Student: The target is a type 11 methyltransferase from Pseudomonas, or possibly one domain of it.

Target sequence: MIVSAIRDALAFSPEDQLLDLACGNGALSQYFFDECENFLGVDVSEILIDVAKRYFEQPKRQFVLADVGEYILSEPNPQRFTKVLCYGSFSYFPEHTARRVLTRLSEDFTNVDRIFIGNLPDLDLHEAFYTDGRTHDHELKKADSLIGIWRSPSEFKALAEECGWHSTIQRMPSDFYAGHYRYDVLLARDV

The starting design, a 64-residue minibinder: MFIILKSSKEVQEIAKELSDAFLNGISSPEEFRELVKKILKENPDLTAQEVHVIEMFKDELFYA

Predicted complex (target, then binder):
Amino acid sequence: MIVSAIRDALAFSPEDQLLDLACGNGALSQYFFDECENFLGVDVSEILIDVAKRYFEQPKRQFVLADVGEYILSEPNPQRFTKVLCYGSFSYFPEHTARRVLTRLSEDFTNVDRIFIGNLPDLDLHEAFYTDGRTHDHELKKADSLIGIWRSPSEFKALAEECGWHSTIQRMPSDFYAGHYRYDVLLARDV
Amino acid sequence: MFIILKSSKEVQEIAKELSDAFLNGISSPEEFRELVKKILKENPDLTAQEVHVIEMFKDELFYA
């Protein structure tokens, strides 16, 4: 379900170079290894990156321990990448980091044509998650909260456009475990 | 998987154990859920928030 949505959105070609931002233990990443020529996974968790390296690392499937916000500034060859994935973690970026990542991707990663940002908490649907009838307003915009920063689809489209990306909102099927409060976004360049 | 970094060392070690079990071929969703239940029972001093982080990590692994 998640894998097919990503495949459909990113439209992999055999020559693609996939950058997986906040890749964790590589459990999702592994499904794309045969779709792409090269892969780099970046994650800030030493424990999860060590797992990813033990199970998956090969010459064309590399993993780097780094903070994504810092990595995006220090990548020595940003033009090598053609596709970007960020699943389940974008909401945990502080606002300035989220803007930095999207802007650097648009301005310096010039060969990236599509970005998939998945599992975003939808601010318009926060009451479907917080069902206790209490206010949670102060938590909805905190990157260090349980879910991170909640953005409506309209807010995310505005952020992406300010950073140079055209965005398409994608909803999950009704039987997806988080579909009642989460959505996906495909980013592409304006044509 | 980003939320694991913001968690205690105990939660991070649990995330490693779950990762190893998932990637070494625990072959059924039921076995994985039973492993999570066992780990939570063995760690009764985890906070409610820590338990929530582990459950979210389990769901992300399971629904990939």

Where does it sit?

Tutor: On a site spanning the target's helical residues I47, L48, R54, Y55 and Y92 and loop residues such as N25, V44, L146 and Y177. All structures and effects on binding here come from computational prediction, not measurement.

Student: The first candidate mutates the binder's fourth helix with A48E and H52M. What happens?

Tutor: Predicted binding is improved, making this the current lead. Like the histidine, M52 rests against target L146, but it also reaches F129, and a flexible nonpolar chain plausibly suits that pair. Position 48 makes no lasting contact either way, though its contribution cannot be separated.

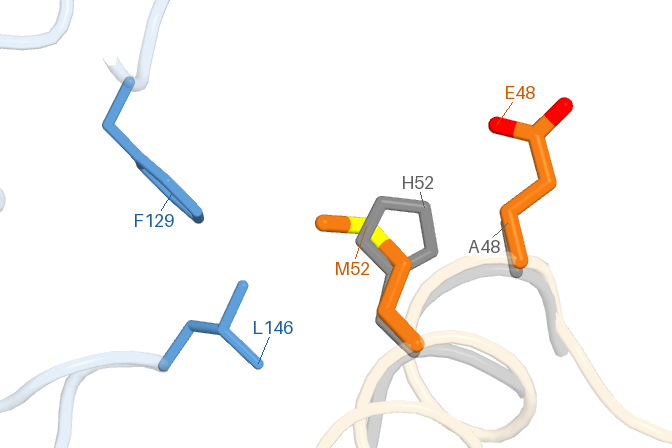
H52M and A48E near target F129 and L146, with old side chains gray, new ones orange and target residues blue. Only one of the repeated predictions is pictured each time, with dashes for its possible hydrogen bonds; a bond that most other predictions lack is treated as absent in the text.

Student: What about K6Y, Q12L, E60W and Y63W?

Tutor: That candidate ranks far worse and cannot be placed reliably. In the current lead, K6 meets target D144, Q12 meets I47 and Y63 meets Y177. Losing a lysine beside an aspartate, or adding bulky rings, might be responsible.

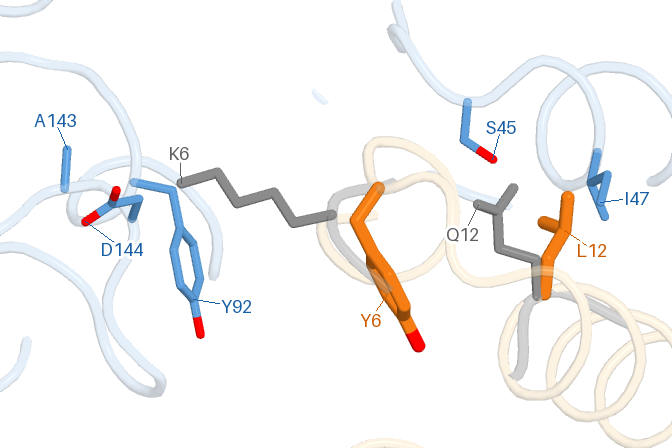
K6Y and Q12L overlaid on the earlier pose, near target I47, A143 and D144.

Student: And Y63W with E13Q?

Tutor: Predicted binding is essentially unchanged, so the current lead stays. In the binder's tail, W63 keeps target Y177 and adds the target's M1 and F176, while Q13 gives up a faint touch on I47. More contact need not mean a better prediction.

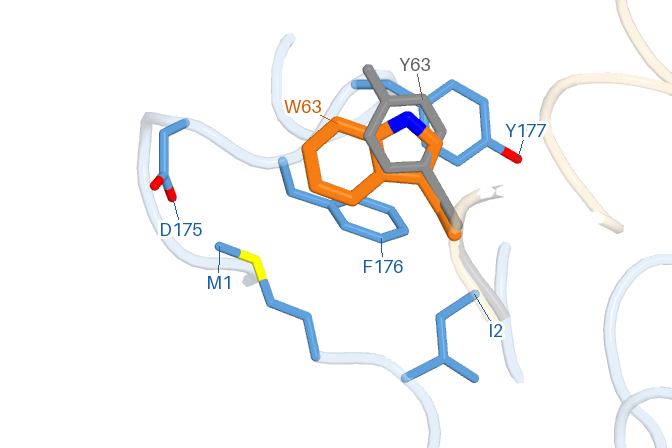
Y63W beside target M1, F176 and Y177.

Student: How do M1I and F57L fare?

Tutor: The modelled interaction gets much weaker. The binder's F57 lies against target L48, and the smaller leucine loses that contact, a possible cause. Its first residue only grazes the target in either form, though isoleucine no longer reaches Y92.

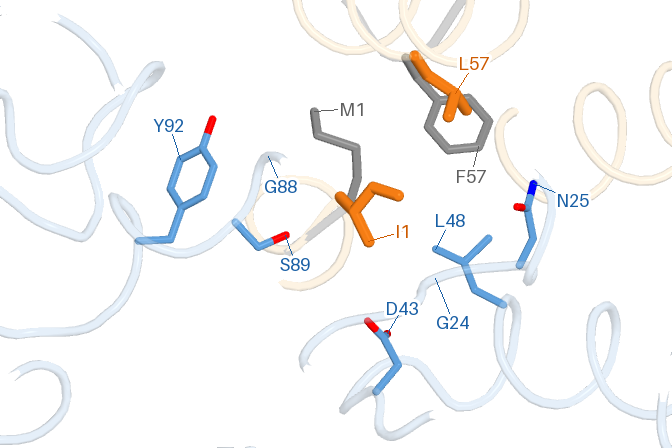
M1I and F57L near target G24, L48 and Y92.

Student: Next are S19T, L23S, E60K and Y63F.

Tutor: They come out far behind in the prediction, with no dependable pose. In the binder's second helix, S19 hydrogen-bonds to target N25, and L23 covers A27, Y55 and F56. A small polar serine would probably cover that hydrophobic patch poorly.

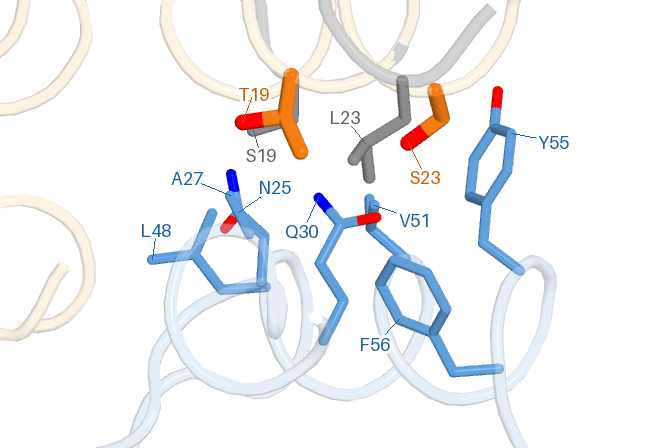
L23S and S19T overlaid on the earlier pose, near target N25, A27, Y55 and F56.

Student: What do M1F, F2H, L5M and Q12L do?

Tutor: They are predicted to impair binding severely. F1 gains contact with target G24 and a backbone hydrogen bond to S89, while M5 and L12 keep their partners. However, H2 retains only Y92, dropping V44, and the binder's F57 leaves L48. Those losses may outweigh the gains.

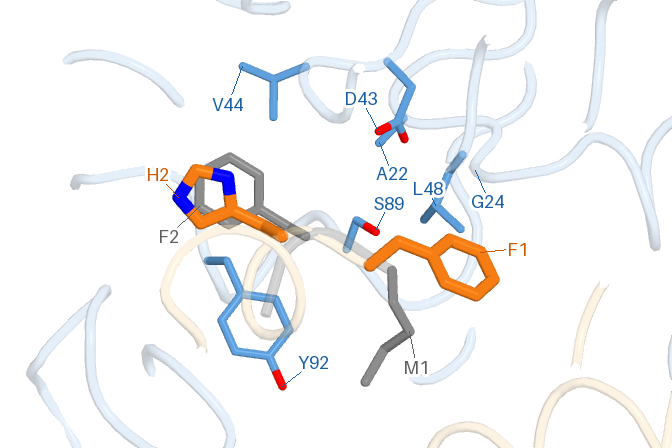
M1F and F2H near target G24, V44, S89 and Y92.

Student: And I3M with D20G?

Tutor: Predicted binding is sharply reduced. M3 keeps target Y92 and adds L146, but glycine gives up D20's salt bridge to R54 and hydrogen bond to Y55. Glycine also tends to destabilize helices, so position 20 is the likelier cause.

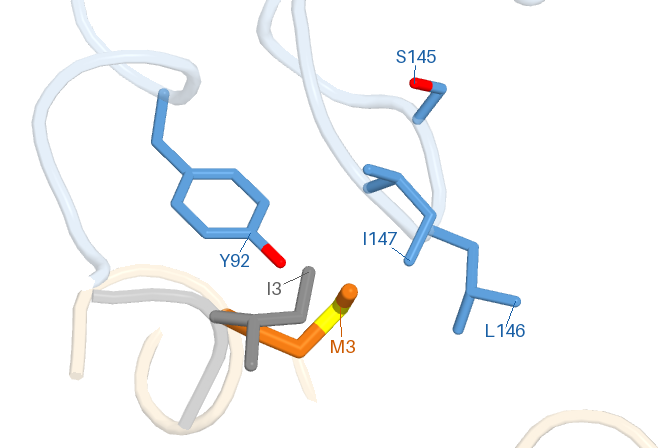
I3M beside target Y92 and L146.

Student: What about F2R, K6F, S19E and D59E?

Tutor: This candidate ranks much worse, and its placement is uncertain. It puts a charge where F2 meets target V44 and Y92, and a long acid where little S19 fits against N25 and V51. Either could be disruptive.

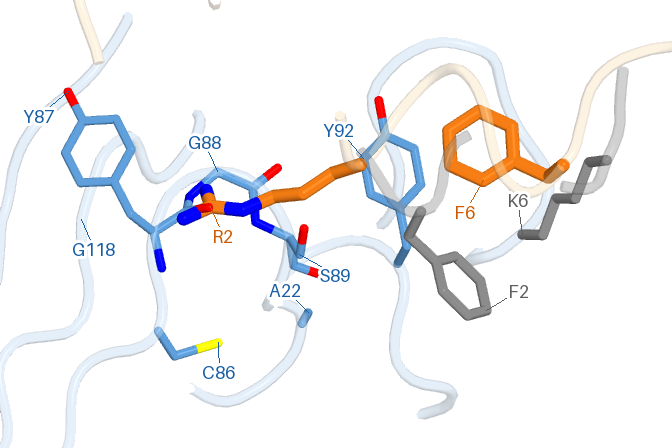
F2R and K6F overlaid on the earlier pose, near target S89 and Y92.

Student: Then E13M, S19E, D20E and A64S?

Tutor: The modelled interaction is far weaker, without a trustworthy pose. E13 and A64 only skim the target in the current lead, and E20 preserves the negative charge. Crowding at position 19, next to target N25, is a reasonable but unisolated suspect.

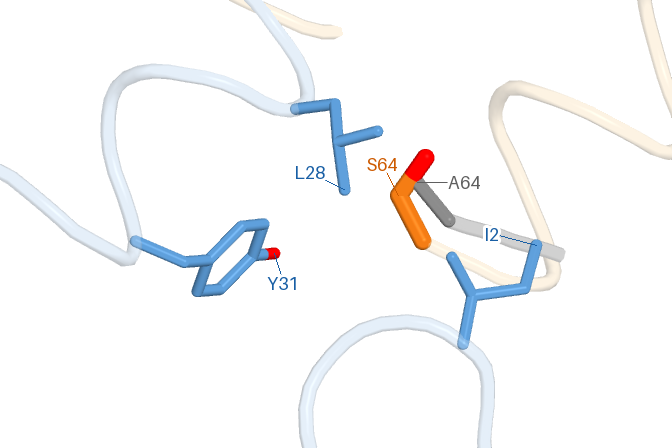
A64S near target I2, L28 and Y31.

Student: How about D20I, V53A, D59E and L61Y?

Tutor: They land far behind in the prediction. Y61 gains a hydrogen bond to target N25, and Y63 gains contacts with I2 and F176. But isoleucine cannot form the salt bridge to R54, and the binder also loses its S19 contact with V51 and its F57 contact with L48. The additions apparently do not compensate.

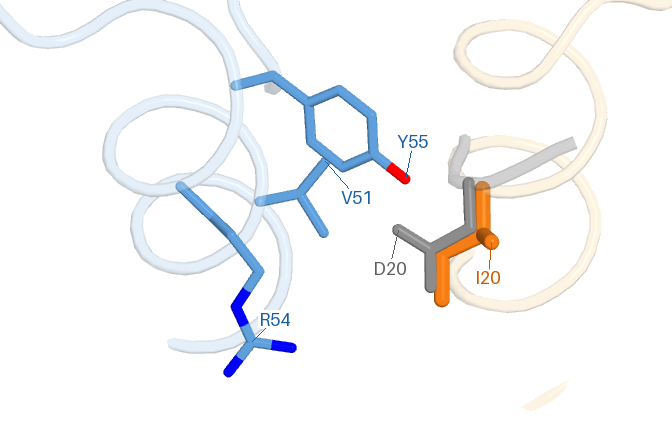
D20I near target V51, R54 and Y55.

Student: And F2I, A15V, L23H and D59E?

Tutor: Predicted binding is greatly reduced, and no pose is convincing. Histidine brings polarity to the patch L23 covers, at target A27, Y55 and F56. That may hurt, though the other mutations could too.

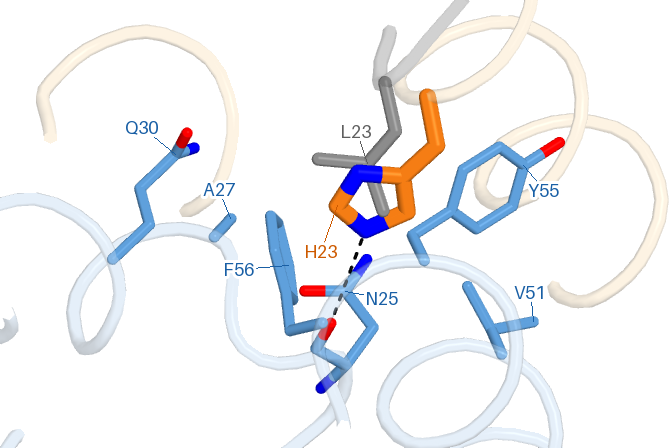
L23H near target A27, Y55 and F56.

Student: What follows from M1L, F2L, E13N and D59L?

Tutor: The candidate ranks worse. L2 keeps target V44 and Y92 and adds F93, L59 still meets Y177, and positions 1 and 13 remain marginal. These contacts offer no clear explanation.

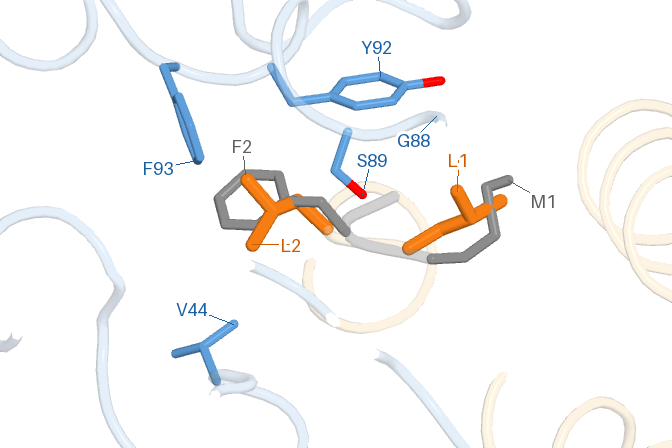
F2L and M1L near target V44, S89, Y92 and F93.

Student: What about D59E with L61K?

Tutor: The pair is predicted to impair binding heavily, leaving the pose unresolved. D59 ordinarily touches target Y177, and L61 brushes N25 and A27. Lysine may bring a charge into a sheltered spot, but every candidate with D59E has also fallen far behind.

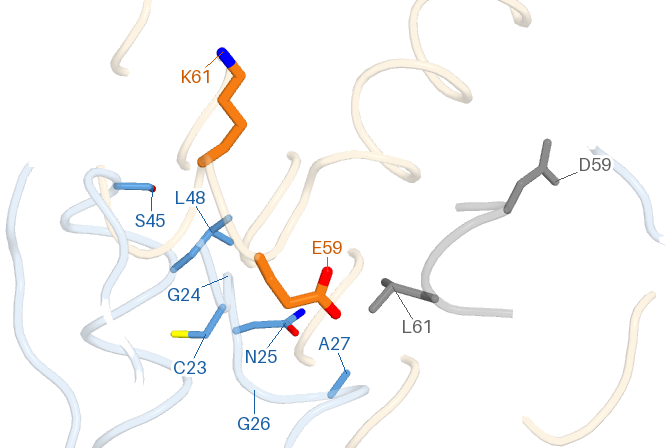
L61K and D59E overlaid on the earlier pose, near target N25 and A27.

Student: And I3P with A15P?

Tutor: The modelled interaction weakens drastically, with no credible placement. I3 normally rests on target Y92, while A15 has no stable target contact. Proline lacks the backbone hydrogen that helices use, so it may distort the binder, especially midway along the second helix.

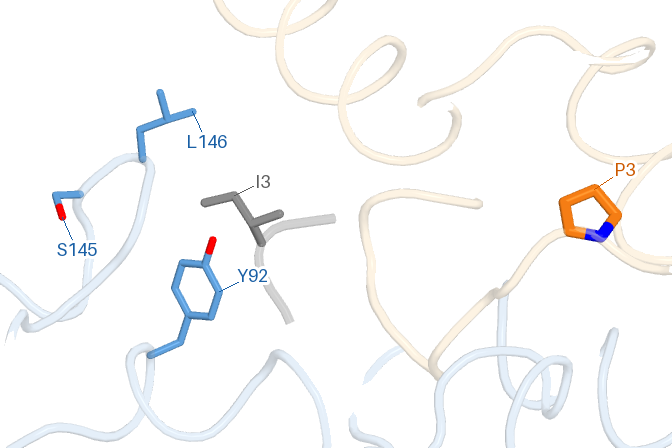
I3P overlaid on the earlier pose, near target Y92 and L146.

Student: What does N24D do alone?

Tutor: It comes out ahead in the prediction and becomes the current lead. Like asparagine, D24 touches and hydrogen-bonds to target Y55, while the binder's D20 now bonds to Y55 through its backbone. A carboxylate may accept the hydrogen bond better, or suit the positive charge of nearby R54.

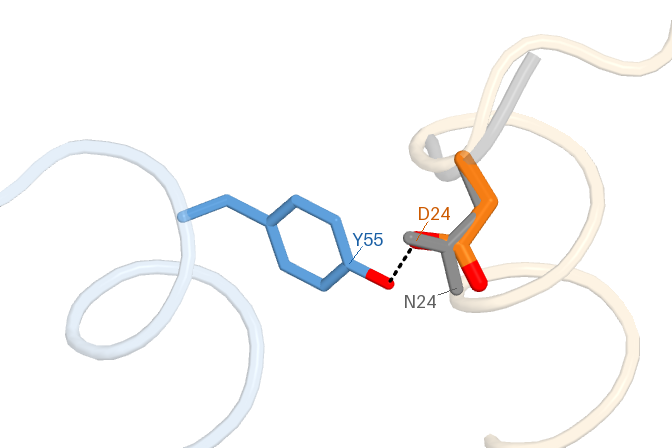
N24D beside target Y55.

Student: Next come L5A, L23F, M56Q and A64Q.

Tutor: The modelled interaction gets stronger, and all four join the current lead. F23 keeps target A27, Y55 and F56 and adds N25 and V51, suggesting that a larger ring fills the patch better. Q64 forms backbone hydrogen bonds with the target's I2 and V3, A5 adds S45 to V44, and Q56 trades L146 and I147 for a hydrogen bond to Y92. No single mutation can take the credit.

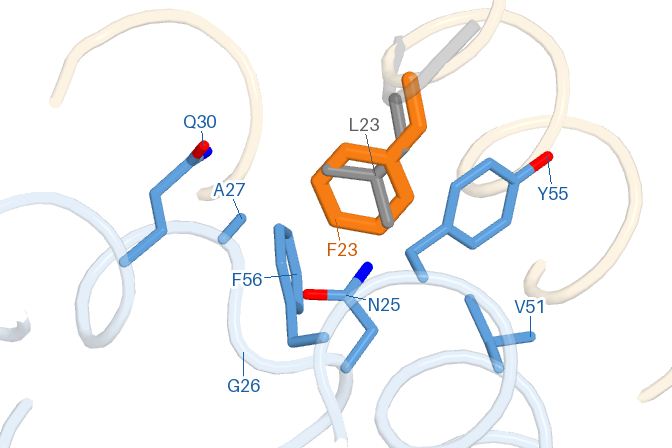
L23F near target N25, A27, V51, Y55 and F56.

Student: What about A15L, D20P, F23L and D24L?

Tutor: They rank far worse, with no settled pose. Together they remove the side chains that bond to target R54 and Y55, shrink position 23 and put proline in a helix, any of which might contribute.

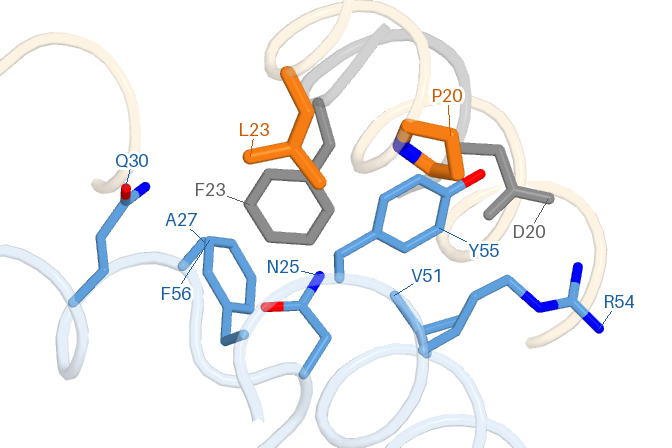
F23L and D20P near target R54, Y55 and F56.

Student: And F2P, E13L, D20E and Q49R?

Tutor: Predicted binding is improved, so this becomes the current lead. E20 preserves the salt bridge to target R54 and leans on Y55. Where glutamine only grazed L146, R49 lies against it and hydrogen-bonds to the backbone of D144. L13 stays peripheral. P2 keeps Y92 but loses V44 and F93, so a large side chain is not essential there, and proline is probably tolerated because it sits at the start of a helix.

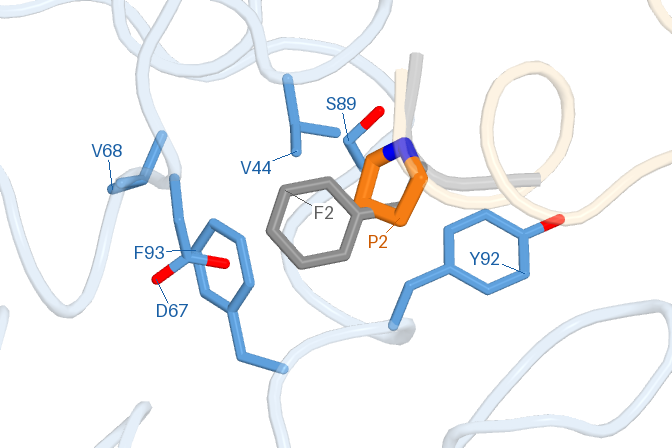
F2P near target V44, Y92 and F93.

Student: Which design is best overall?

Tutor: That last candidate, which ranks far better than the start and has a confidently predicted interface.

Its sequence: MPIIAKSSKEVQLIAKELSEAFFDGISSPEEFRELVKKILKENPDLTEREVMVIEQFKDELFYQ

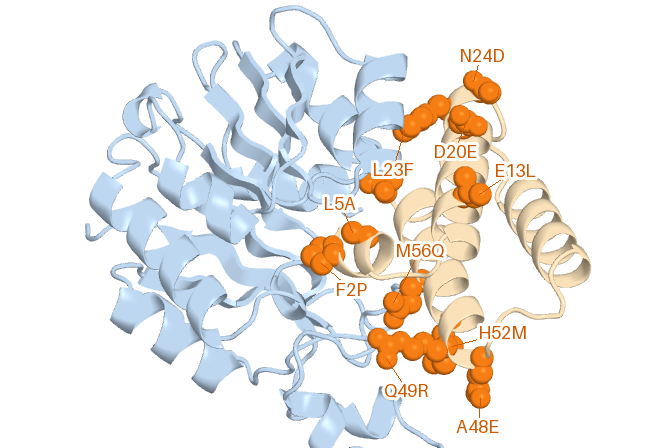
The final complex, with the target pale blue, the binder pale orange and side chains that differ from the start as orange spheres.

Student: So what does this target want from a binder?

Tutor: The predictions favor acids at binder positions 20 and 24, facing target R54 and Y55, and a large hydrophobic residue at 23, over A27, V51, Y55 and F56. They favor keeping small, polar S19 at N25, I3 at Y92, I4 and F57 at L48, and D59 and an aromatic residue at 63 beside Y177. The best design also has M52 and R49 against L146, and Q64 pairing with the target's N-terminal backbone.

They disfavor candidates that lose the acid at 20, make 23 polar, enlarge 19, shrink 57 or put proline mid-helix. Only N24D is tested alone, so the other preferences are inferences from combined mutations.